The starting design was a nanobody of 112 residues, modelled against a bacterial cytidyltransferase-related enzyme, or possibly one domain of it.

Target: MTTAITFGAFDLLHYGHLRLLARMAEMASHVIVGLATDEVIMACGKAAPFYRFEIRQEMLLHTCYVNQVLRHGSAIDGGGRVKIIQEKIDFVQSHQVNLVVMGSDWRGEYDFLKPYCDVCYLERTPDISTTKIKQQLSGAVMAD

Starting nanobody: EVQLVESGGGLVQAGGSLRLSCVASGIAVSELAGAWYRQPPGNERDWVATIVGSIIAYADSVKGRFTVSRDNAKNTLYLQMNSLEPEDTATYYCWDFFRRIWGQGTLVTVSS

The two are predicted to dock like this:
């Protein structure tokens, strides 16, 4: 049995997310998403996610690709970013993860997990992101 | 603006030692999710070591020979490289995971 994990916000779930998850499901029999909490997302200086954690979790579990979602985010304080990195290591170890899969825009950045498991970067689907969708929707509303 | 500046590279004979420095500006070094990478001539960047809070990890190829550390008073990350081998020849980069920023690199050449 092979267990794989990916990390992210997965806000406004789109076909780029689904393609990544589908490829993970081809590589592993158990697919985990370390899903960033709303608090973690906002602590990085970003606006609140469009969908709250529970909705993002629900959408992921309905994809037929995702077997498990882990709440990724301890309480955020002056050391919260350090705890987030430690939590990734803890998840990999506690869930016996064999493979971490990230999109290629993260290439190299998750290599600190290599002492614990394999790390793979998959080519992203071009021209799609949650940020781009939000921008296009804002423009479309103004045009209507 | 956050910047990372590496220094301390140079030419060293096999078996020798060097200490690389990465001076942070615009951010306290204790807040970095810091790492060292290296790029051998004609190759891609390889991960070397990570230091984030109390977490320290090393690539297998350098474990036991390289040591990462942090000096908060000098706002600097260090990479102490001992028992250097010709295969360690590369440009060494300091990196921060959260901001996804690189330093400009410092060249280390290990001669036999």

Numbering runs sequentially along each chain, not by an antibody scheme. The structures and every effect on binding described here came from computation, not experiment.

The nanobody sat across a largely helical surface. Its CDR2 residues Val52 and Ile55 covered the target helix carrying Val82, Ile85, Gln86 and Ile89, which Phe97 and Phe98 of CDR3 also met. Trp95 and Arg100 of CDR3 engaged the target's Glu109, while Arg99 lay near the like-charged target Arg81. The framework took part too: Tyr37 hydrogen-bonded to the backbone of target Gly108, and Trp47 rested on target Asp111, Phe112 and Pro115. Each step tested one mutation on the incumbent, the best design up to then.

## Step 1: p.Gly53Asp

Gly53, in the binder's CDR2, only grazed the target's Val82. Introducing p.Gly53Asp increased the predicted affinity, and this design became the incumbent. The aspartate packed against Val82. Its charge may also have suited the neighbouring target Lys83, although no salt bridge appeared at this stage.

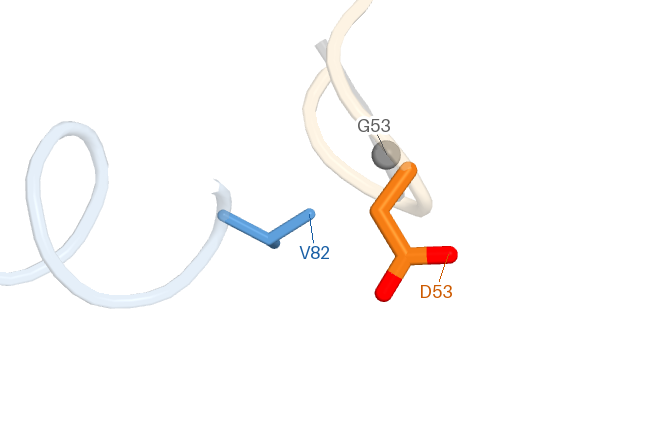
The p.Gly53Asp site beside Val82, with the old residue in gray, the new side chain in orange and target residues in blue. Each close-up shows one of several predicted models, with close polar atoms joined by dashes; only those that persist from model to model count as bonds in the text.

## Step 2: p.Arg100His

Arg100 of CDR3 formed a salt bridge with the target's Glu109, packed on Trp106 and hydrogen-bonded to the Asp105 backbone. Predicted affinity following p.Arg100His turned out far lower, and the incumbent stayed. No reliable binding pose emerged. Histidine, shorter and mostly neutral, probably could not replace the charge pairing.

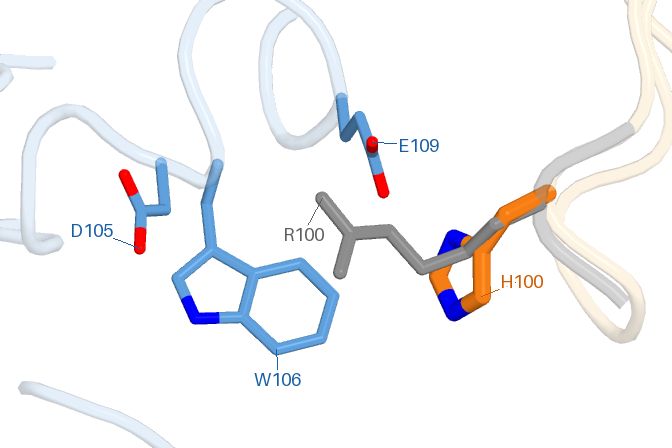
The p.Arg100His site with target Asp105, Trp106 and Glu109.

## Step 3: p.Phe97Leu

The CDR3 residue Phe97 lay against the target's Ile85, Tyr110 and Phe112. With p.Phe97Leu, modelled binding stayed about where it was, and the mutation was not kept. Leucine retained only Phe112, while the binder's Arg100 gained packing on target Glu109. A smaller hydrophobic group apparently sufficed here.

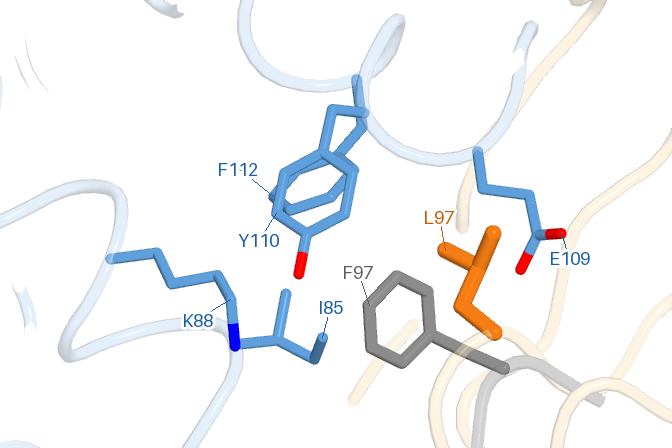
The p.Phe97Leu site among target Ile85, Lys88, Glu109, Tyr110 and Phe112.

## Step 4: p.Asp53Tyr

The binder's Asp53 rested on target Val82. Bearing p.Asp53Tyr, the nanobody was predicted to bind much less strongly, so aspartate remained. The variant could not be placed on the target with confidence. A large ring may have crowded the helix, and the negative charge was gone as well.

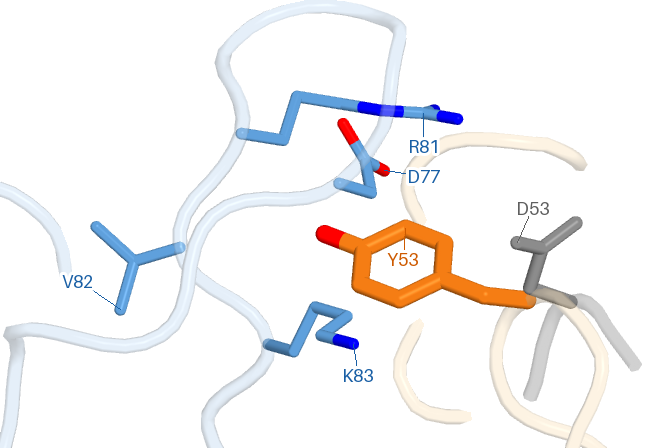
The p.Asp53Tyr site near target Asp77, Arg81, Val82 and Lys83.

## Step 5: p.Thr50Ser

Thr50 in CDR2 made only glancing contact with the target's Phe112. Introducing p.Thr50Ser sharply decreased the computed affinity, and threonine was retained. The model found no convincing pose. So light a contact hardly explains this; perhaps threonine's branched side chain helped hold the binder's own strand in shape.

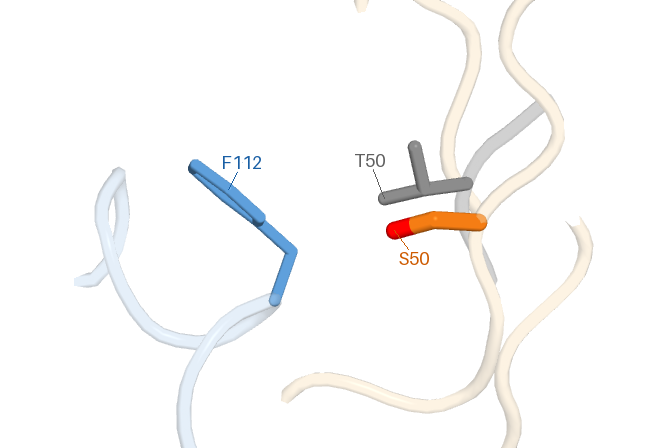
The p.Thr50Ser site next to target Phe112.

## Step 6: p.Arg100Trp

The binder's Arg100 still linked the target's Asp105, Trp106 and Glu109. Modelled affinity after p.Arg100Trp came out far lower, leaving the incumbent in place. The position of the nanobody was again uncertain. An indole could in principle stack on Trp106, but it offers Glu109 no positive charge, which may have mattered more.

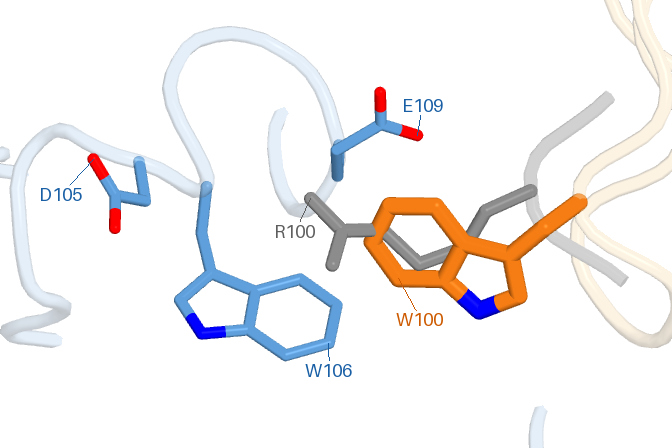
The p.Arg100Trp site with target Asp105, Trp106 and Glu109.

## Step 7: p.Phe98Gly

Phe98 of CDR3 packed on the target's Arg81 and Ile85. With p.Phe98Gly, predicted binding went down steeply, and the mutation was dropped. The glycine backbone hydrogen-bonded to Arg81, and the binder's Arg99 packed against that residue. However, binder Ile55 lost target Ile85, Phe97 lost Tyr110, and Arg100 lost its bond to Asp105. Removing the ring probably left a gap and loosened the loop.

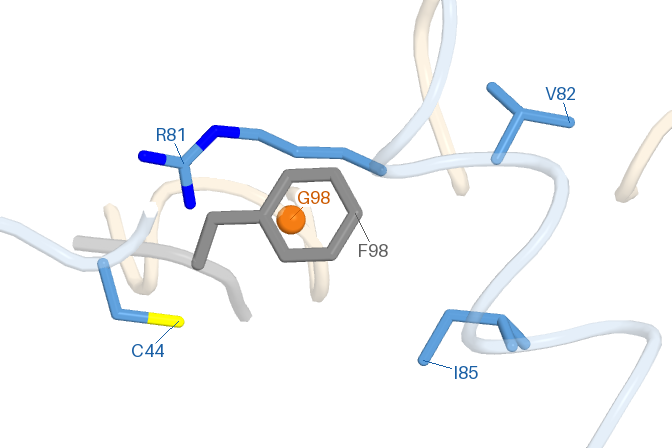
The p.Phe98Gly site with target Cys44, Arg81, Val82 and Ile85.

## Step 8: p.Phe97Lys

The binder's Phe97 sat among target Ile85, Tyr110 and Phe112. Carrying p.Phe97Lys, the nanobody bound less strongly in the prediction, and the incumbent stood. Lysine kept Ile85 and Phe112, lost Tyr110 and hydrogen-bonded to the Glu109 backbone. That bond may not have repaid the cost of holding a flexible, charged chain between hydrophobic residues.

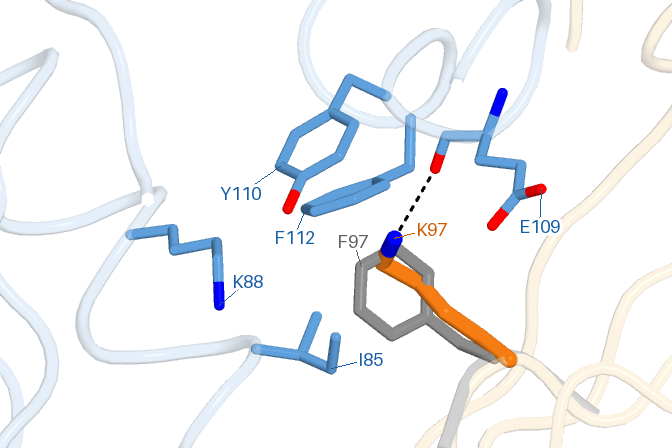
The p.Phe97Lys site among target Ile85, Lys88, Glu109, Tyr110 and Phe112.

## Step 9: p.Arg100Ser

The long side chain of binder Arg100 reached the target's Asp105 backbone, Trp106 and Glu109. Introducing p.Arg100Ser greatly decreased the expected affinity, so arginine stayed. No well-defined complex was obtained. Small, neutral serine presumably lacked both the reach and the charge, which suggested that bulk alone had not been tryptophan's problem.

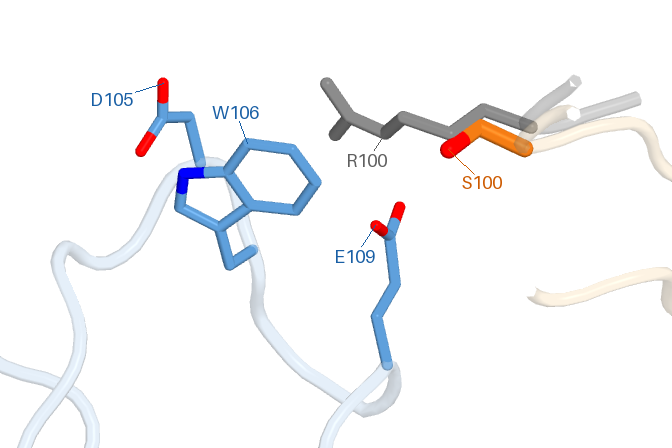
The p.Arg100Ser site with target Asp105, Trp106 and Glu109.

## Step 10: p.Asp53Val

Asp53 of CDR2 was packing against target Val82. Computed affinity following p.Asp53Val turned out much lower, and aspartate was kept. Valine also packed on Val82, while the binder's Ile55 lost target Ile85. Touching Val82 was thus not enough. The position seemed to prefer a small acid, or its backbone may have disliked a branched residue in glycine's former place.

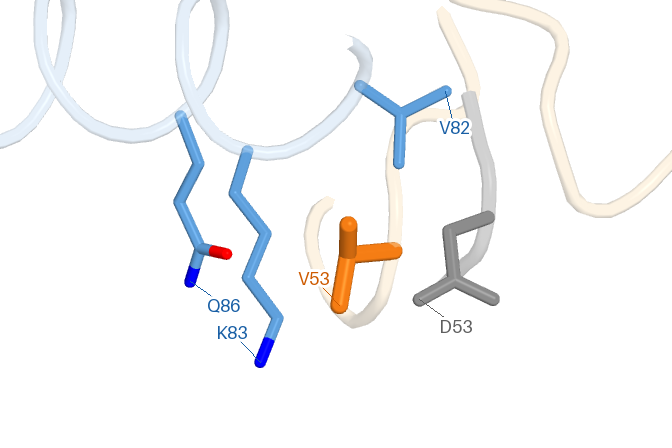
The p.Asp53Val site near target Val82, Lys83 and Gln86.

## Step 11: p.Phe97His

The ring of binder Phe97 contacted target Ile85, Tyr110 and Phe112. With p.Phe97His, predicted binding went up, making this the new incumbent. Like lysine, histidine packed on Ile85 and Phe112 and hydrogen-bonded to the Glu109 backbone, but it did so with a compact, largely neutral ring, which probably fitted better. The gain came even though binder Ile55 lost target Ile85 and Arg100 lost its Asp105 bond, so neither contact looked essential.

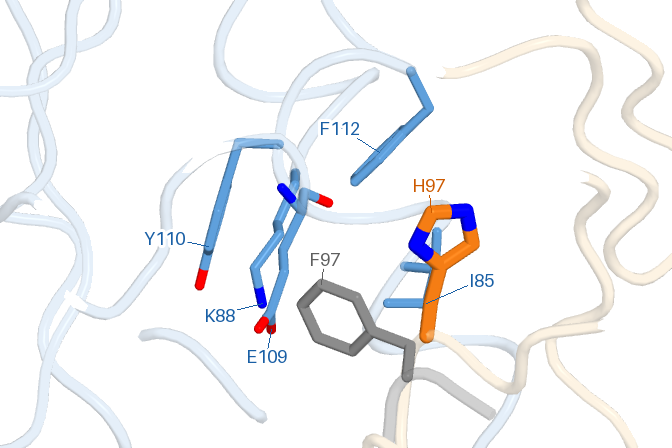
The p.Phe97His site among target Ile85, Lys88, Glu109, Tyr110 and Phe112.

## Step 12: p.Leu32Ser

Leu32, in CDR1, just brushed the target's Val82. Bearing p.Leu32Ser, the binder was expected to bind far less strongly, and leucine was retained. Serine made no lasting target contact. Binder Ala33 and Trp102 picked up target Ile85 and Glu109, respectively, and Arg100 regained Asp105. But Thr50 and His97 both left target Phe112, and His97 lost its hydrogen bond. Leucine may have been supporting the binding loops from within.

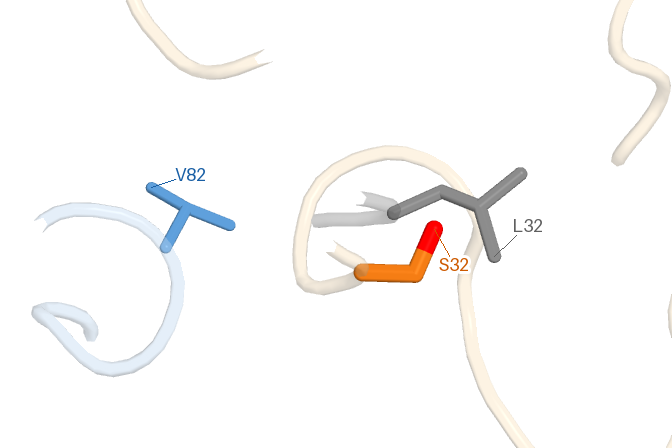
The p.Leu32Ser site beside target Val82.

## Step 13: p.Ala33Asn

Ala33 of CDR1 lightly touched target Val82 and Ile85. Introducing p.Ala33Asn decreased the modelled affinity heavily, and the incumbent was unchanged. Asparagine hydrogen-bonded to the target backbone at Val82, Ile84 and Ile85 and packed on both isoleucines, but the pose shifted. Binder Glu31, His97 and Phe98 gained contacts, while Thr50 lost target Phe112, and Val52 and Asp53 lost Val82. The larger polar group probably pushed CDR2 out of position.

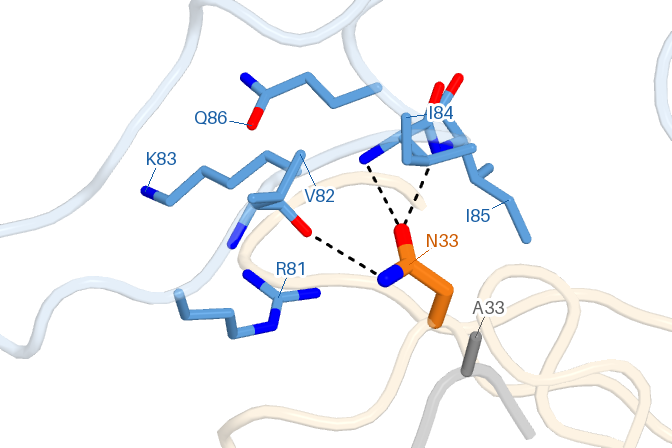
The p.Ala33Asn site along target Arg81 through Gln86.

## Step 14: p.Glu31Asp

The CDR1 residue Glu31 scarcely reached target Val82. Predicted affinity after p.Glu31Asp was essentially unchanged, and the mutation was not adopted. Aspartate skimmed target Gly79 and Val82, and binder Asp53 lost its packing on Val82. At this edge of the interface, the length of the acid seemed to matter little.

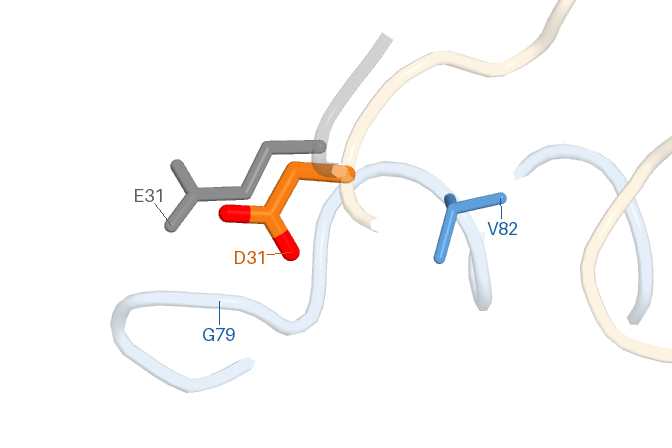
The p.Glu31Asp site near target Gly79 and Val82.

## Step 15: p.Arg100Lys

In this incumbent, Arg100 packed on target Trp106 and paired with Glu109. With p.Arg100Lys, computed binding fell a long way, so arginine remained. Although the charge was preserved, the model gave no trustworthy pose. Taken with histidine, tryptophan and serine, this suggested a need for the guanidinium itself, a flat, charged group able to lie against a ring while pairing with a carboxylate.

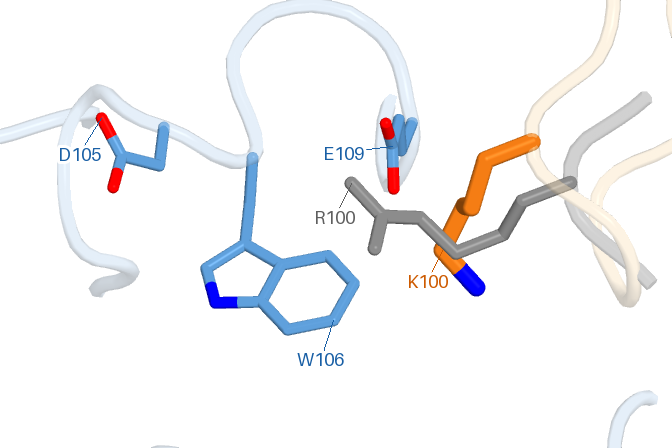
The p.Arg100Lys site with target Asp105, Trp106 and Glu109.

## Step 16: p.Ala57Val

Ala57 in CDR2 made faint contact with target Phe112 and Pro115. Bearing p.Ala57Val, the binder was predicted to bind more strongly and became the incumbent. Valine packed on target Pro115 and Tyr116, probably filling hydrophobic space that alanine had left open. Binder Ala33 gained target Ile85 and Val52 gained Gln86, while Asp53 came off Val82.

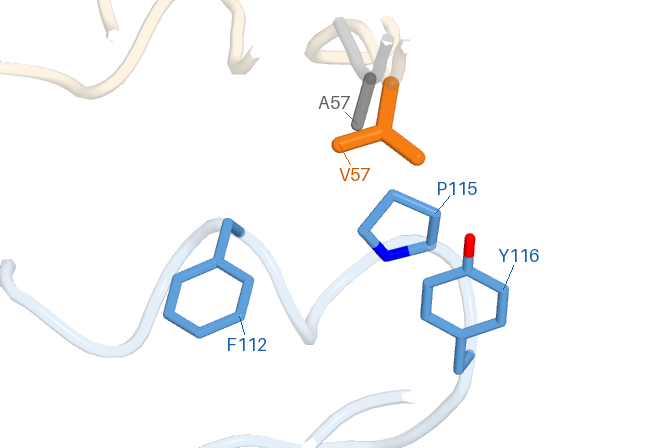
The p.Ala57Val site with target Phe112, Pro115 and Tyr116.

## The resulting design

The best design combined p.Gly53Asp, p.Phe97His and p.Ala57Val. Its predicted binding was far better than the start's, and its interface was modelled with confidence.

Final nanobody: EVQLVESGGGLVQAGGSLRLSCVASGIAVSELAGAWYRQPPGNERDWVATIVDSIIVYADSVKGRFTVSRDNAKNTLYLQMNSLEPEDTATYYCWDHFRRIWGQGTLVTVSS

In this complex, binder Asp53 formed a salt bridge with target Lys83 and packed on Gln86. Phe98 nestled among target Ala43, Cys44, Arg81, Ile84 and Ile85.

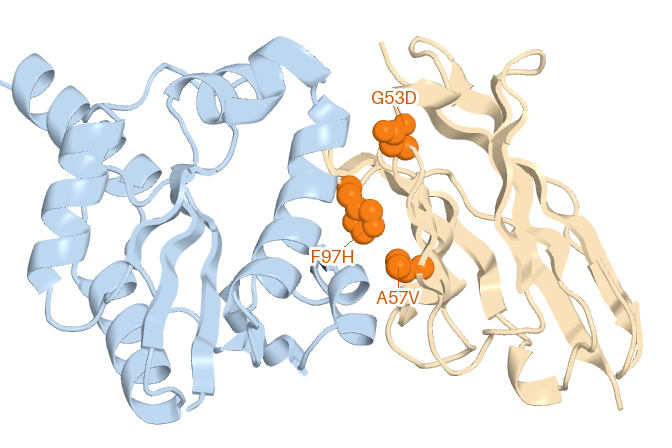
The whole final complex, with the target in pale blue, the binder in pale orange and side chains that differ from the start as orange spheres.

## What this target wanted

The predictions favored a binder that covered the hydrophobic surfaces around target Ile85 and Phe112, with well-placed charges alongside. They favored arginine at binder position 100 for Trp106 and Glu109, a substantial side chain such as phenylalanine at 98, and a small acid at 53 near Lys83. Position 97 did best with a compact ring able to hydrogen-bond to the Glu109 backbone, and 57 with a modest hydrophobe against Pro115 and Tyr116. Binder Tyr37, Trp47, Val52, Ile55 and Trp95 also carried the interface, but were never varied.

The predictions argued against replacing Arg100, even with lysine, and against lysine at 97, glycine at 98, and valine or tyrosine at 53. They also favored keeping Leu32, Ala33 and Thr50: each had touched the target only lightly, yet changing any of them cost a great deal of predicted affinity.